# Shaping an antibody Fv against a helicase-associated domain

A histidine on one of the target's helices sits where the first and third heavy-chain binding loops of an antibody Fv meet. The target is a helicase-associated domain-containing protein from Bacteroidales, and the sequence used may be just one domain of it.

Target sequence: MKNALRWQQNYDLLKAYIAEHHQLPDKKKVENRGLLNWWKYNKKLIKQGRLPHEQLLMLLQLNEMRTKSNGSLVDIASSEPSLT

Starting antibody: VH: EVQLLESGGGLVQPGGSLRLSCAASGFTSSNQMDSWVRQAPGKGLEWVSSINTGGDAIYYADSVKGRFTISRDNSKNTLYLQMNSLRAEDTAVYYCARIGGDSKESGYAFDVWGQGTTVTVSS VL: QAVLTQPASLSASPGASASLTCTLRSGISVGDRSIYWYQQKPGSPPQYLLRYFSDSDKQQGSGVPSRFSGSKDASANAGILLISGLQSEDEADYYCMIVDVIIAVFGGGTKLTVL

Predicted starting complex, target first:
Amino acid sequence: MKNALRWQQNYDLLKAYIAEHHQLPDKKKVENRGLLNWWKYNKKLIKQGRLPHEQLLMLLQLNEMRTKSNGSLVDIASSEPSLT
Amino acid sequence: EVQLLESGGGLVQPGGSLRLSCAASGFTSSNQMDSWVRQAPGKGLEWVSSINTGGDAIYYADSVKGRFTISRDNSKNTLYLQMNSLRAEDTAVYYCARIGGDSKESGYAFDVWGQGTTVTVSS
Amino acid sequence: QAVLTQPASLSASPGASASLTCTLRSGISVGDRSIYWYQQKPGSPPQYLLRYFSDSDKQQGSGVPSRFSGSKDASANAGILLISGLQSEDEADYYCMIVDVIIAVFGGGTKLTVL
Repeated sequence: MKNALRWQQNYDLLKAYIAEHHQLPDKKKVENRGLLNWWKYNKKLIKQGRLPHEQLLMLLQLNEMRTKSNGSLVDIASSEPSLT
Repeated sequence: EVQLLESGGGLVQPGGSLRLSCAASGFTSSNQMDSWVRQAPGKGLEWVSSINTGGDAIYYADSVKGRFTISRDNSKNTLYLQMNSLRAEDTAVYYCARIGGDSKESGYAFDVWGQGTTVTVSS
Repeated sequence: QAVLTQPASLSASPGASASLTCTLRSGISVGDRSIYWYQQKPGSPPQYLLRYFSDSDKQQGSGVPSRFSGSKDASANAGILLISGLQSEDEADYYCMIVDVIIAVFGGGTKLTVL
């Protein structure tokens, strides 16, 4: 249960940031390092098939809140073609 | 406890349409993933499509994109697959299946399956 | 090249062990993936057996006997389903699966015959 609470706390922080900025936190700022590392860790778990499906669905919905720019595909795994 | 039952299979000509249903009984969580998986005669399993409880996360295999539409009616606890522009290669037993209905530790396992319904596409 | 490759058939004697392999395509490391296993008997839907990522991150399906277990062979880039103490009822088709986010990819299946 402690890991689930920590996961939810980080999710809520990232959700609040993306809801306001429509982008991931700026990687050049040291104060964003923890949240960006958390995001990267969860992407690794998704690739490995280790993230619970409910958390996967939450992250997919969160990723849809980000603004896409022309010529840039920033996505968790919707553009992952390696298994086709 | 969770049980899935498919219906709506049959014989159809190429280019035809068919709608499959999957009635669910038992417990359904607020954030569930349900899928269609098919098996051609004498062949292996092929994932077709998935949808979450909210109906806002929907995914298709490339082989059926643009031809098949997955949907659900939560008031009837029923999953649907509308199949249009059917081809001979769509001939299969179609199973509905549920992801992670048993445990969070099962990951993305299809851990509940229906008995299947047979679709035959033939001239 | 197929994403997952399984031998088409395998035979073993009652009471013996069977080791079923699921080889991942070059460019996909077995160390990076959870491997899911299913059993299918003739005329029946598949049944989930187990998931294996590592010895510390694995899960046995509900009601699946402990004689079914998973492992990996990193040198062969393969997931392994081990069935010990084979019984006649273990005669079935066995499928492996990996998942890329939501996309499930199955192996071609292995028909296990218990002679």

Numbering runs sequentially along each chain, without an antibody numbering scheme. All structures and binding effects here are model predictions, and experiments might show something different.

The histidine is target His53, which starts out against heavy Ile99 and Tyr108. Just before it, target Lys47, Gln48 and Arg50 present long polar side chains to the light chain. After it, target Leu56, Leu57 and Leu60 form a hydrophobic helix face. Near the target's C-terminus, Leu83 rests among several light-chain residues.

## Round 1: light D100Y + I102V

Both positions lie in CDR-L3, where Asp100 touches target Leu83 and Ile102 touches target Leu56. Computed binding stays about level, so the starting design remains the current lead.

Light Tyr100 keeps the Leu83 contact and also reaches target Glu80, while the shorter Val102 only grazes target Leu56 and Leu60. A gain may offset a loss, or neither replacement may matter much.

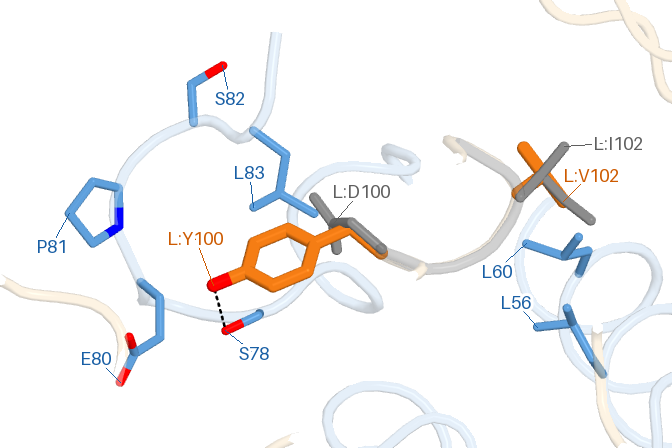
Light D100Y + I102V with target Leu56, Leu60, Glu80 and Leu83, showing old side chains in gray, new ones in orange and target residues in blue. In every panel, a dashed line is a polar contact in that particular model; the description keeps to bonds found in a majority of the models.

## Round 2: heavy G107Y + light I98L

Heavy Gly107 in CDR-H3 just brushes target His53, and light Ile98 in CDR-L3 lies against target Leu83. The pair comes out far ahead in the prediction and becomes the current lead.

Heavy Tyr107 spreads over target Arg50, Leu51 and Pro52, while light Leu98 stays on Leu83. Heavy Ser106 gains a backbone-to-backbone hydrogen bond with target His53, although heavy Asn52 and Tyr108 give up some contacts. An aromatic ring covering the target loop is the likelier source of the gain, but neither replacement is tested alone.

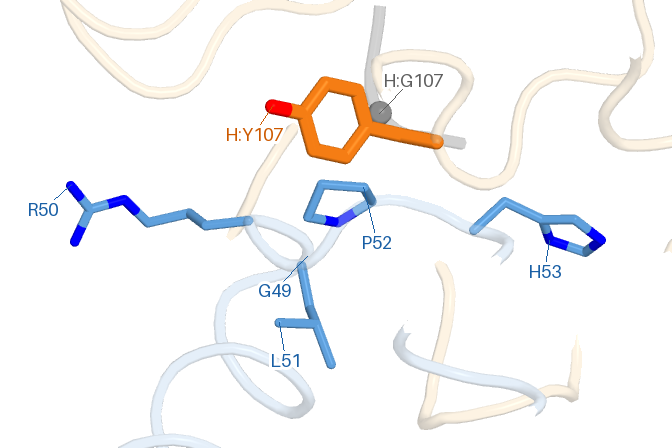
Heavy G107Y with the target segment from Gly49 to His53.

## Round 3: light V101S + I103L

In the current lead's CDR-L3, Val101 nestles among target Ile46, Leu60 and Ile76, and Ile103 meets target Ser79. Computed binding goes down, and both replacements are dropped.

Light Ser101 hydrogen-bonds to the backbone of target Ile76 and touches Ala77, while light Leu103 finds no lasting partner. A small polar group is probably a poor exchange for valine in a hydrophobic cluster, though the loss at position 103 may also count.

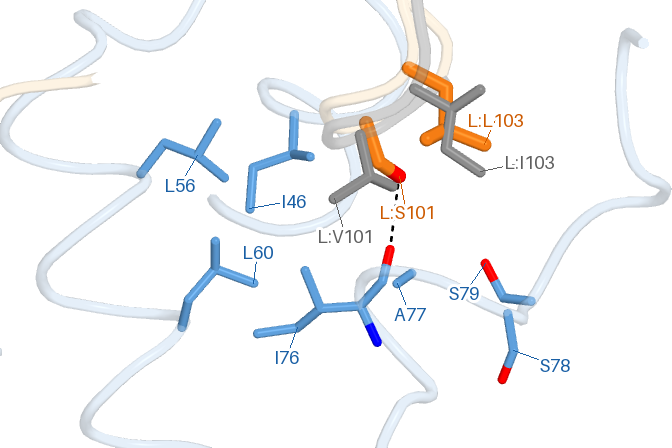
Light V101S + I103L with target Ile46, Leu60, Ile76, Ala77 and Ser79.

## Round 4: light D32S

Asp32 in CDR-L1 makes only glancing contact with target Lys47 and Gln48. The prediction is essentially unchanged, and the current lead keeps its aspartate.

Light Ser32 forms a hydrogen bond to target Glu80. Such a bond may add little when water can satisfy both partners equally well.

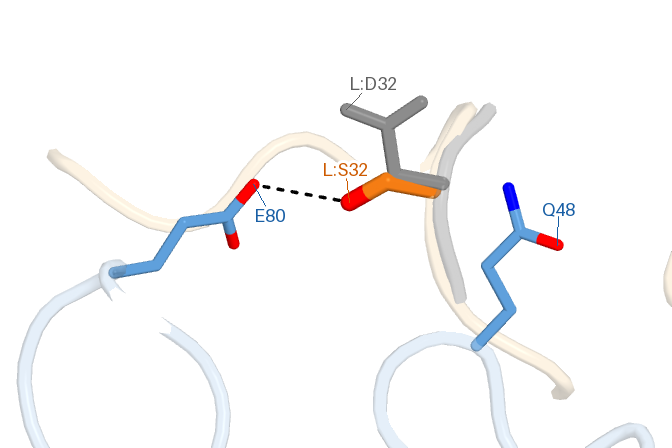
Light D32S with target Gln48 and Glu80.

## Round 5: heavy G100S

Gly100 in CDR-H3 is just within reach of target His53. The serine variant comes out behind in the prediction and is set aside.

Heavy Ser100 makes no consistent target contact. The bond from heavy Ser106 to target His53 disappears and heavy Asn31 leaves target Leu57, while heavy Asp56 and Tyr108 recover earlier contacts. Glycine may permit a loop shape that even a small side chain disturbs.

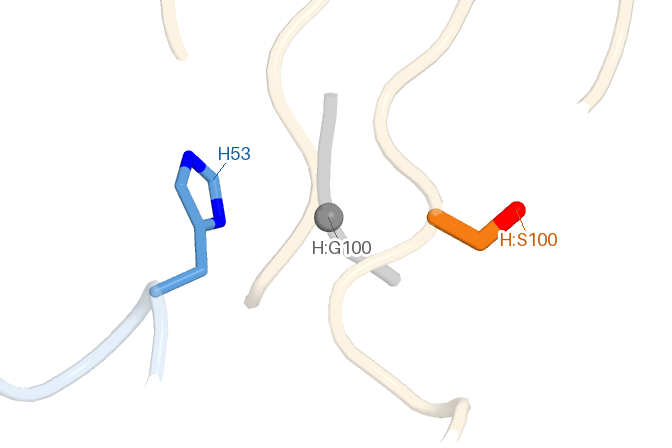
Heavy G100S with target His53.

## Round 6: heavy G100H + light D32Q

Both original residues only skim the target, heavy Gly100 at His53 and light Asp32 at Lys47 and Gln48. Computed binding goes down sharply, so the current lead stands.

Light Gln32 hydrogen-bonds to target Gln48, but heavy His100 has no stable partner, and the same heavy Ser106 and Asn31 contacts vanish as in round 5. That repetition points toward the loss of glycine, although a cost from the glutamine cannot be excluded.

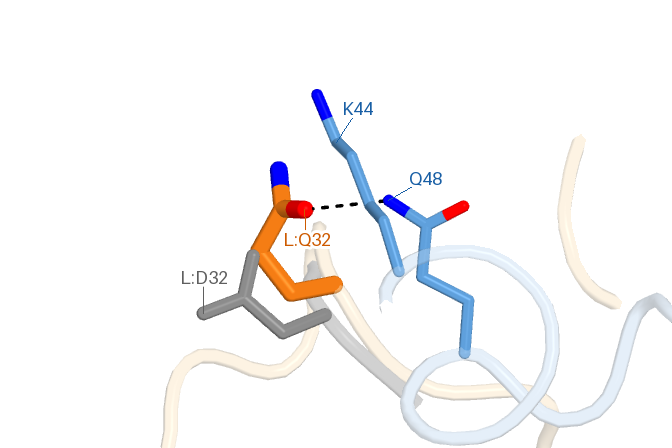
Light D32Q with target Lys44 and Gln48.

## Round 7: heavy N31V

Asn31 in CDR-H1 rests on target Leu57. The variant roughly ties with the current lead in the prediction and is not carried forward.

Heavy Val31 touches target Glu54 instead. Heavy Asp56 gains a hydrogen bond to target Gln61, while light Asp32 comes near the similarly charged target Glu80. These shifts may cancel.

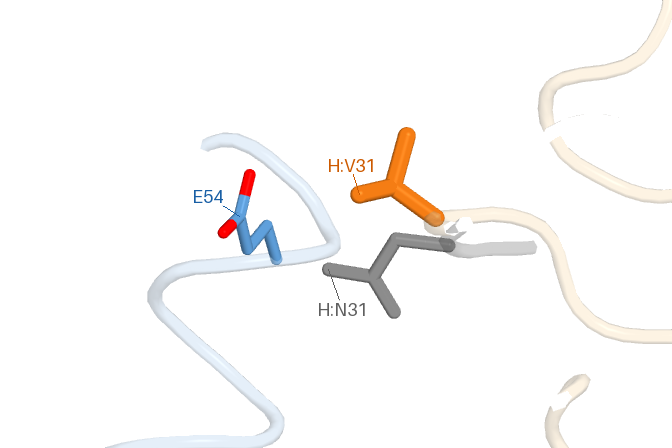
Heavy N31V with target Glu54, the old binder superimposed on the new pose.

## Round 8: light I102G

In the current lead, Ile102 of CDR-L3 makes only faint contact with target Leu56 and Leu60. Glycine comes out far behind in the prediction, and isoleucine stays.

Light Gly102 has no lasting target contact, and heavy Ser106 again loses its bond to target His53. So little lost packing hardly explains so large a drop. Since valine is tolerated in the round 1 pair, a branched side chain may brace a loop that glycine leaves too flexible.

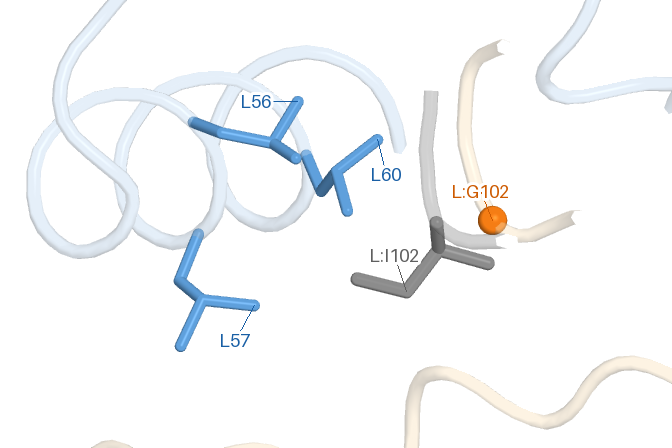
Light I102G with target Leu56, Leu57 and Leu60.

## Round 9: light R33E + D100N

Arg33 in CDR-L1 lies against target Lys47 despite their shared positive charge, and Asp100 in CDR-L3 touches target Leu83. Computed binding goes down steeply, and neither replacement is kept.

The variant cannot be placed reliably on the target, so its contacts offer no explanation. Glutamate might be expected to attract lysine, yet any such benefit fails to show in this pair. Either replacement could be responsible.

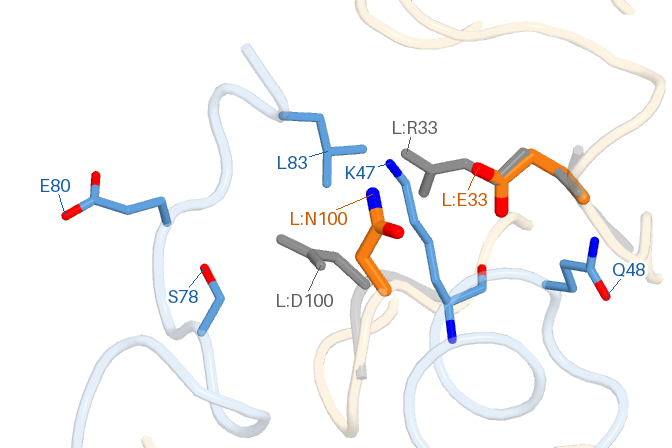
Light R33E + D100N overlaid on the earlier design's pose, with target Lys47, Gln48, Glu80 and Leu83.

## Round 10: light F53D

Phe53 in CDR-L2 presses against target Gln48 and Arg50. With aspartate, the design falls far behind in the prediction, leaving the current lead in place.

No dependable model of the complex emerges. The ring probably gives these long side chains a flat surface that a short carboxylate cannot supply. Target Arg50 also has an acidic partner from the outset in light Asp57.

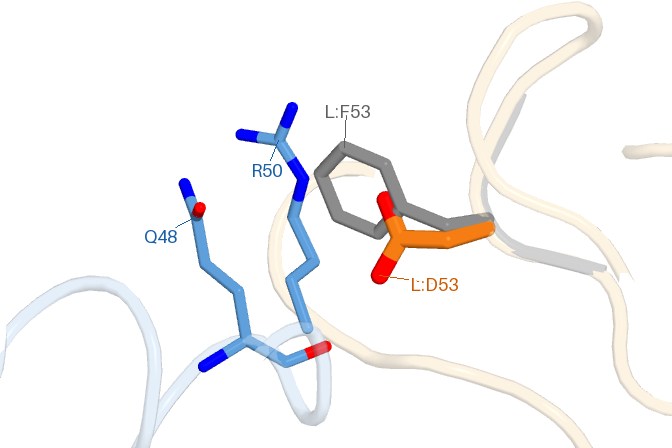
Light F53D overlaid on the earlier design's pose, with target Gln48 and Arg50.

## Round 11: heavy M33V + light D100T

Heavy Met33 in CDR-H1 grazes target His53 and Leu57, while light Asp100 contacts target Leu83. Computed binding goes down by a wide margin, and the pair is discarded.

Heavy Val33 sits on target Leu57, and light Thr100 retains Leu83. Heavy Asn52, Asp56 and Asp62 gain contacts, but heavy Asn31 leaves target Leu57 and heavy Ser106 loses its bond to target His53. The heavy chain may be seated less favorably. The tolerance of tyrosine at light 100 in round 1 casts some suspicion on M33V, without isolating it.

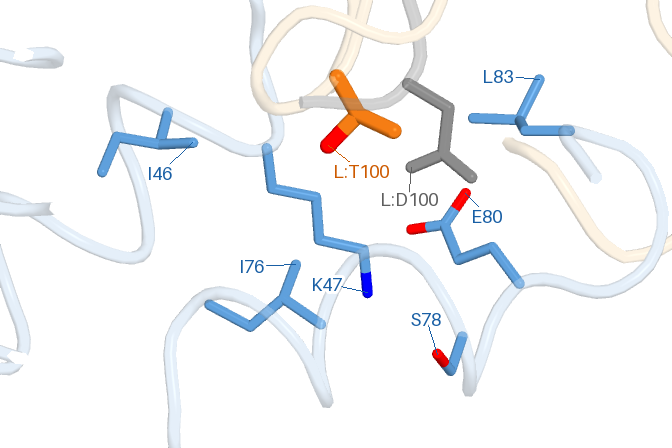
Light D100T with nearby target residues, including Ser78, Glu80 and Leu83.

## Round 12: light F53G

This replacement removes the CDR-L2 side chain that lies against target Gln48 and Arg50. The variant comes out far behind in the prediction, and phenylalanine is retained.

Once more, the antibody's placement is uncertain. Because neutral glycine and acidic aspartate both fare badly, the missing ring is a likelier common cause than charge.

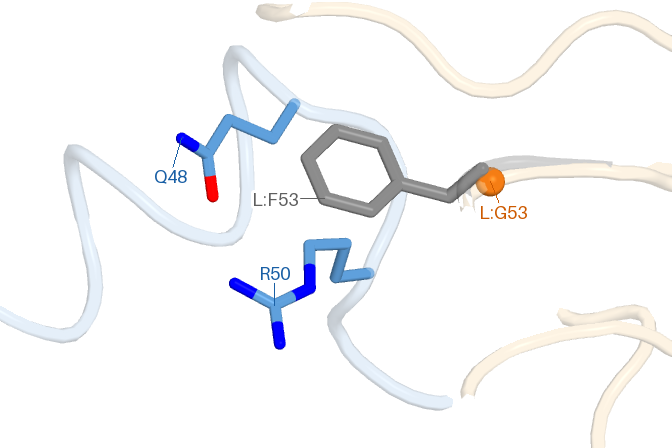
Light F53G overlaid on the earlier design's pose, with target Gln48 and Arg50.

## Round 13: heavy A57L

Ala57 in CDR-H2 has no regular contact with the target. Computed binding goes up, and this variant becomes the current lead.

Heavy Leu57 reaches target Leu57, Leu60 and Gln61, while heavy Asn31 and Asp56 gain hydrogen bonds to that glutamine. The longer side chain appears to cover hydrophobic helix surface that alanine cannot reach, perhaps steadying the polar contacts beside it.

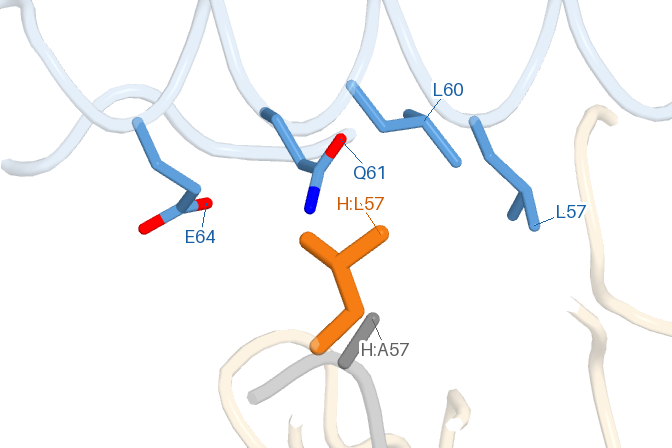
Heavy A57L with target Leu57, Leu60, Gln61 and Glu64.

## Round 14: light V99L

Val99 in CDR-L3 has no persistent partner on the target. Leucine comes out ahead in the prediction and joins the current lead.

Light Leu99 also stays clear of the target, so direct contact does not explain the gain. Elsewhere, heavy Met33 and Ser103 settle against target His53, with Ser103 adding a backbone-to-backbone hydrogen bond, and light Ser34 loses its packing against target Gly49. The leucine may act indirectly by adjusting how the binding loops fit together.

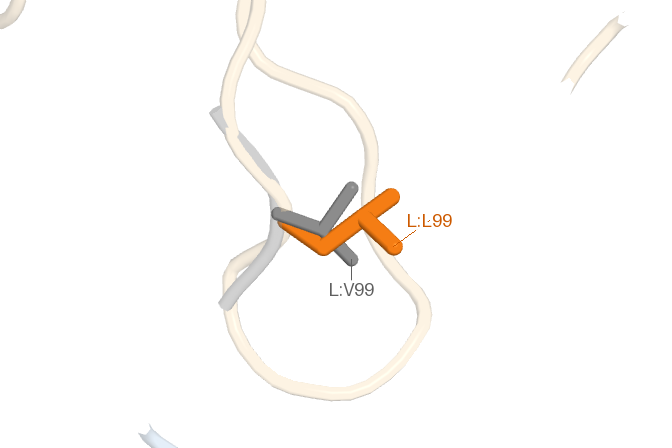
Light V99L, with no target residue close enough to draw.

## Round 15: heavy K104R

Lys104 in CDR-H3 lies against target Glu54 and forms a salt bridge with it. Computed binding holds about steady, and the lysine remains.

Heavy Arg104 still touches Glu54 but lacks the salt bridge. That particular pairing may contribute little as long as a long, positive side chain stays nearby.

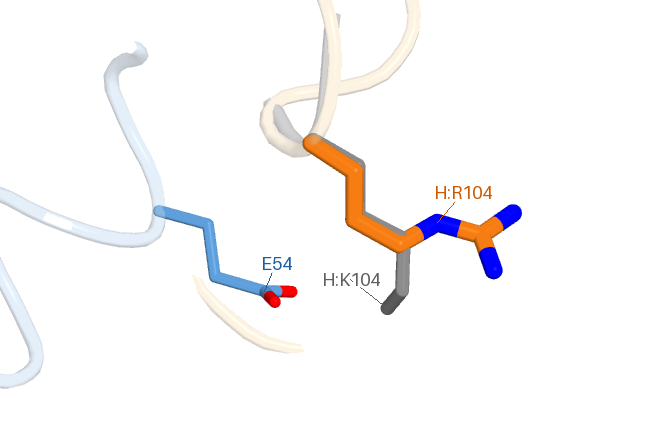
Heavy K104R with target Glu54.

## The best design

The round 14 design is the best overall, far ahead of the start in predicted binding. It carries heavy A57L + G107Y and light I98L + V99L.

Final antibody: VH: EVQLLESGGGLVQPGGSLRLSCAASGFTSSNQMDSWVRQAPGKGLEWVSSINTGGDLIYYADSVKGRFTISRDNSKNTLYLQMNSLRAEDTAVYYCARIGGDSKESYYAFDVWGQGTTVTVSS VL: QAVLTQPASLSASPGASASLTCTLRSGISVGDRSIYWYQQKPGSPPQYLLRYFSDSDKQQGSGVPSRFSGSKDASANAGILLISGLQSEDEADYYCMLLDVIIAVFGGGTKLTVL

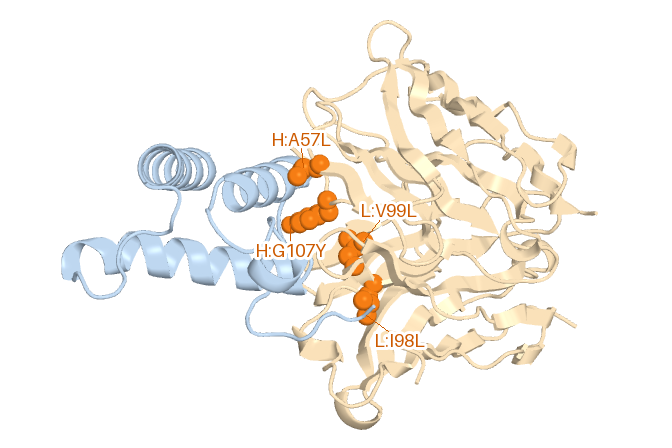
The final complex, with the target in pale blue, the antibody in pale orange and side chains that differ from the start as orange spheres.

## What this target wants from a binder

The predictions favor aromatic rings around target Arg50. Light Phe53 is the clearest case, accompanied by a salt bridge from light Asp57. Heavy Tyr107 covers target Arg50 and Leu51, though its benefit is seen only together with light Leu98.

On the hydrophobic surfaces, they favor aliphatic side chains large enough to make contact: heavy Leu57 on target Leu57 and Leu60, light Val101 among target Ile46, Leu60, Leu73 and Ile76, and a branched residue at light 102. Light Val3 and Ile28 flank target Leu83, and leucine is preferred to valine at light 99, away from the target.

At target His53, the favored designs use backbone hydrogen bonds from heavy Ser103 and Ser106, and keep glycine at heavy 100 and methionine at heavy 33. Heavy 31, heavy 104 and light 32 tolerate the single replacements tried.

The predictions argue against removing the light Phe53 ring, placing glycine at light 102 or adding a side chain at heavy 100. They also disfavor light V101S + I103L, light R33E + D100N and heavy M33V + light D100T as pairs. A new hydrogen bond or an apparently complementary charge does not by itself raise computed binding, and preserving packing and loop shape seems to matter more.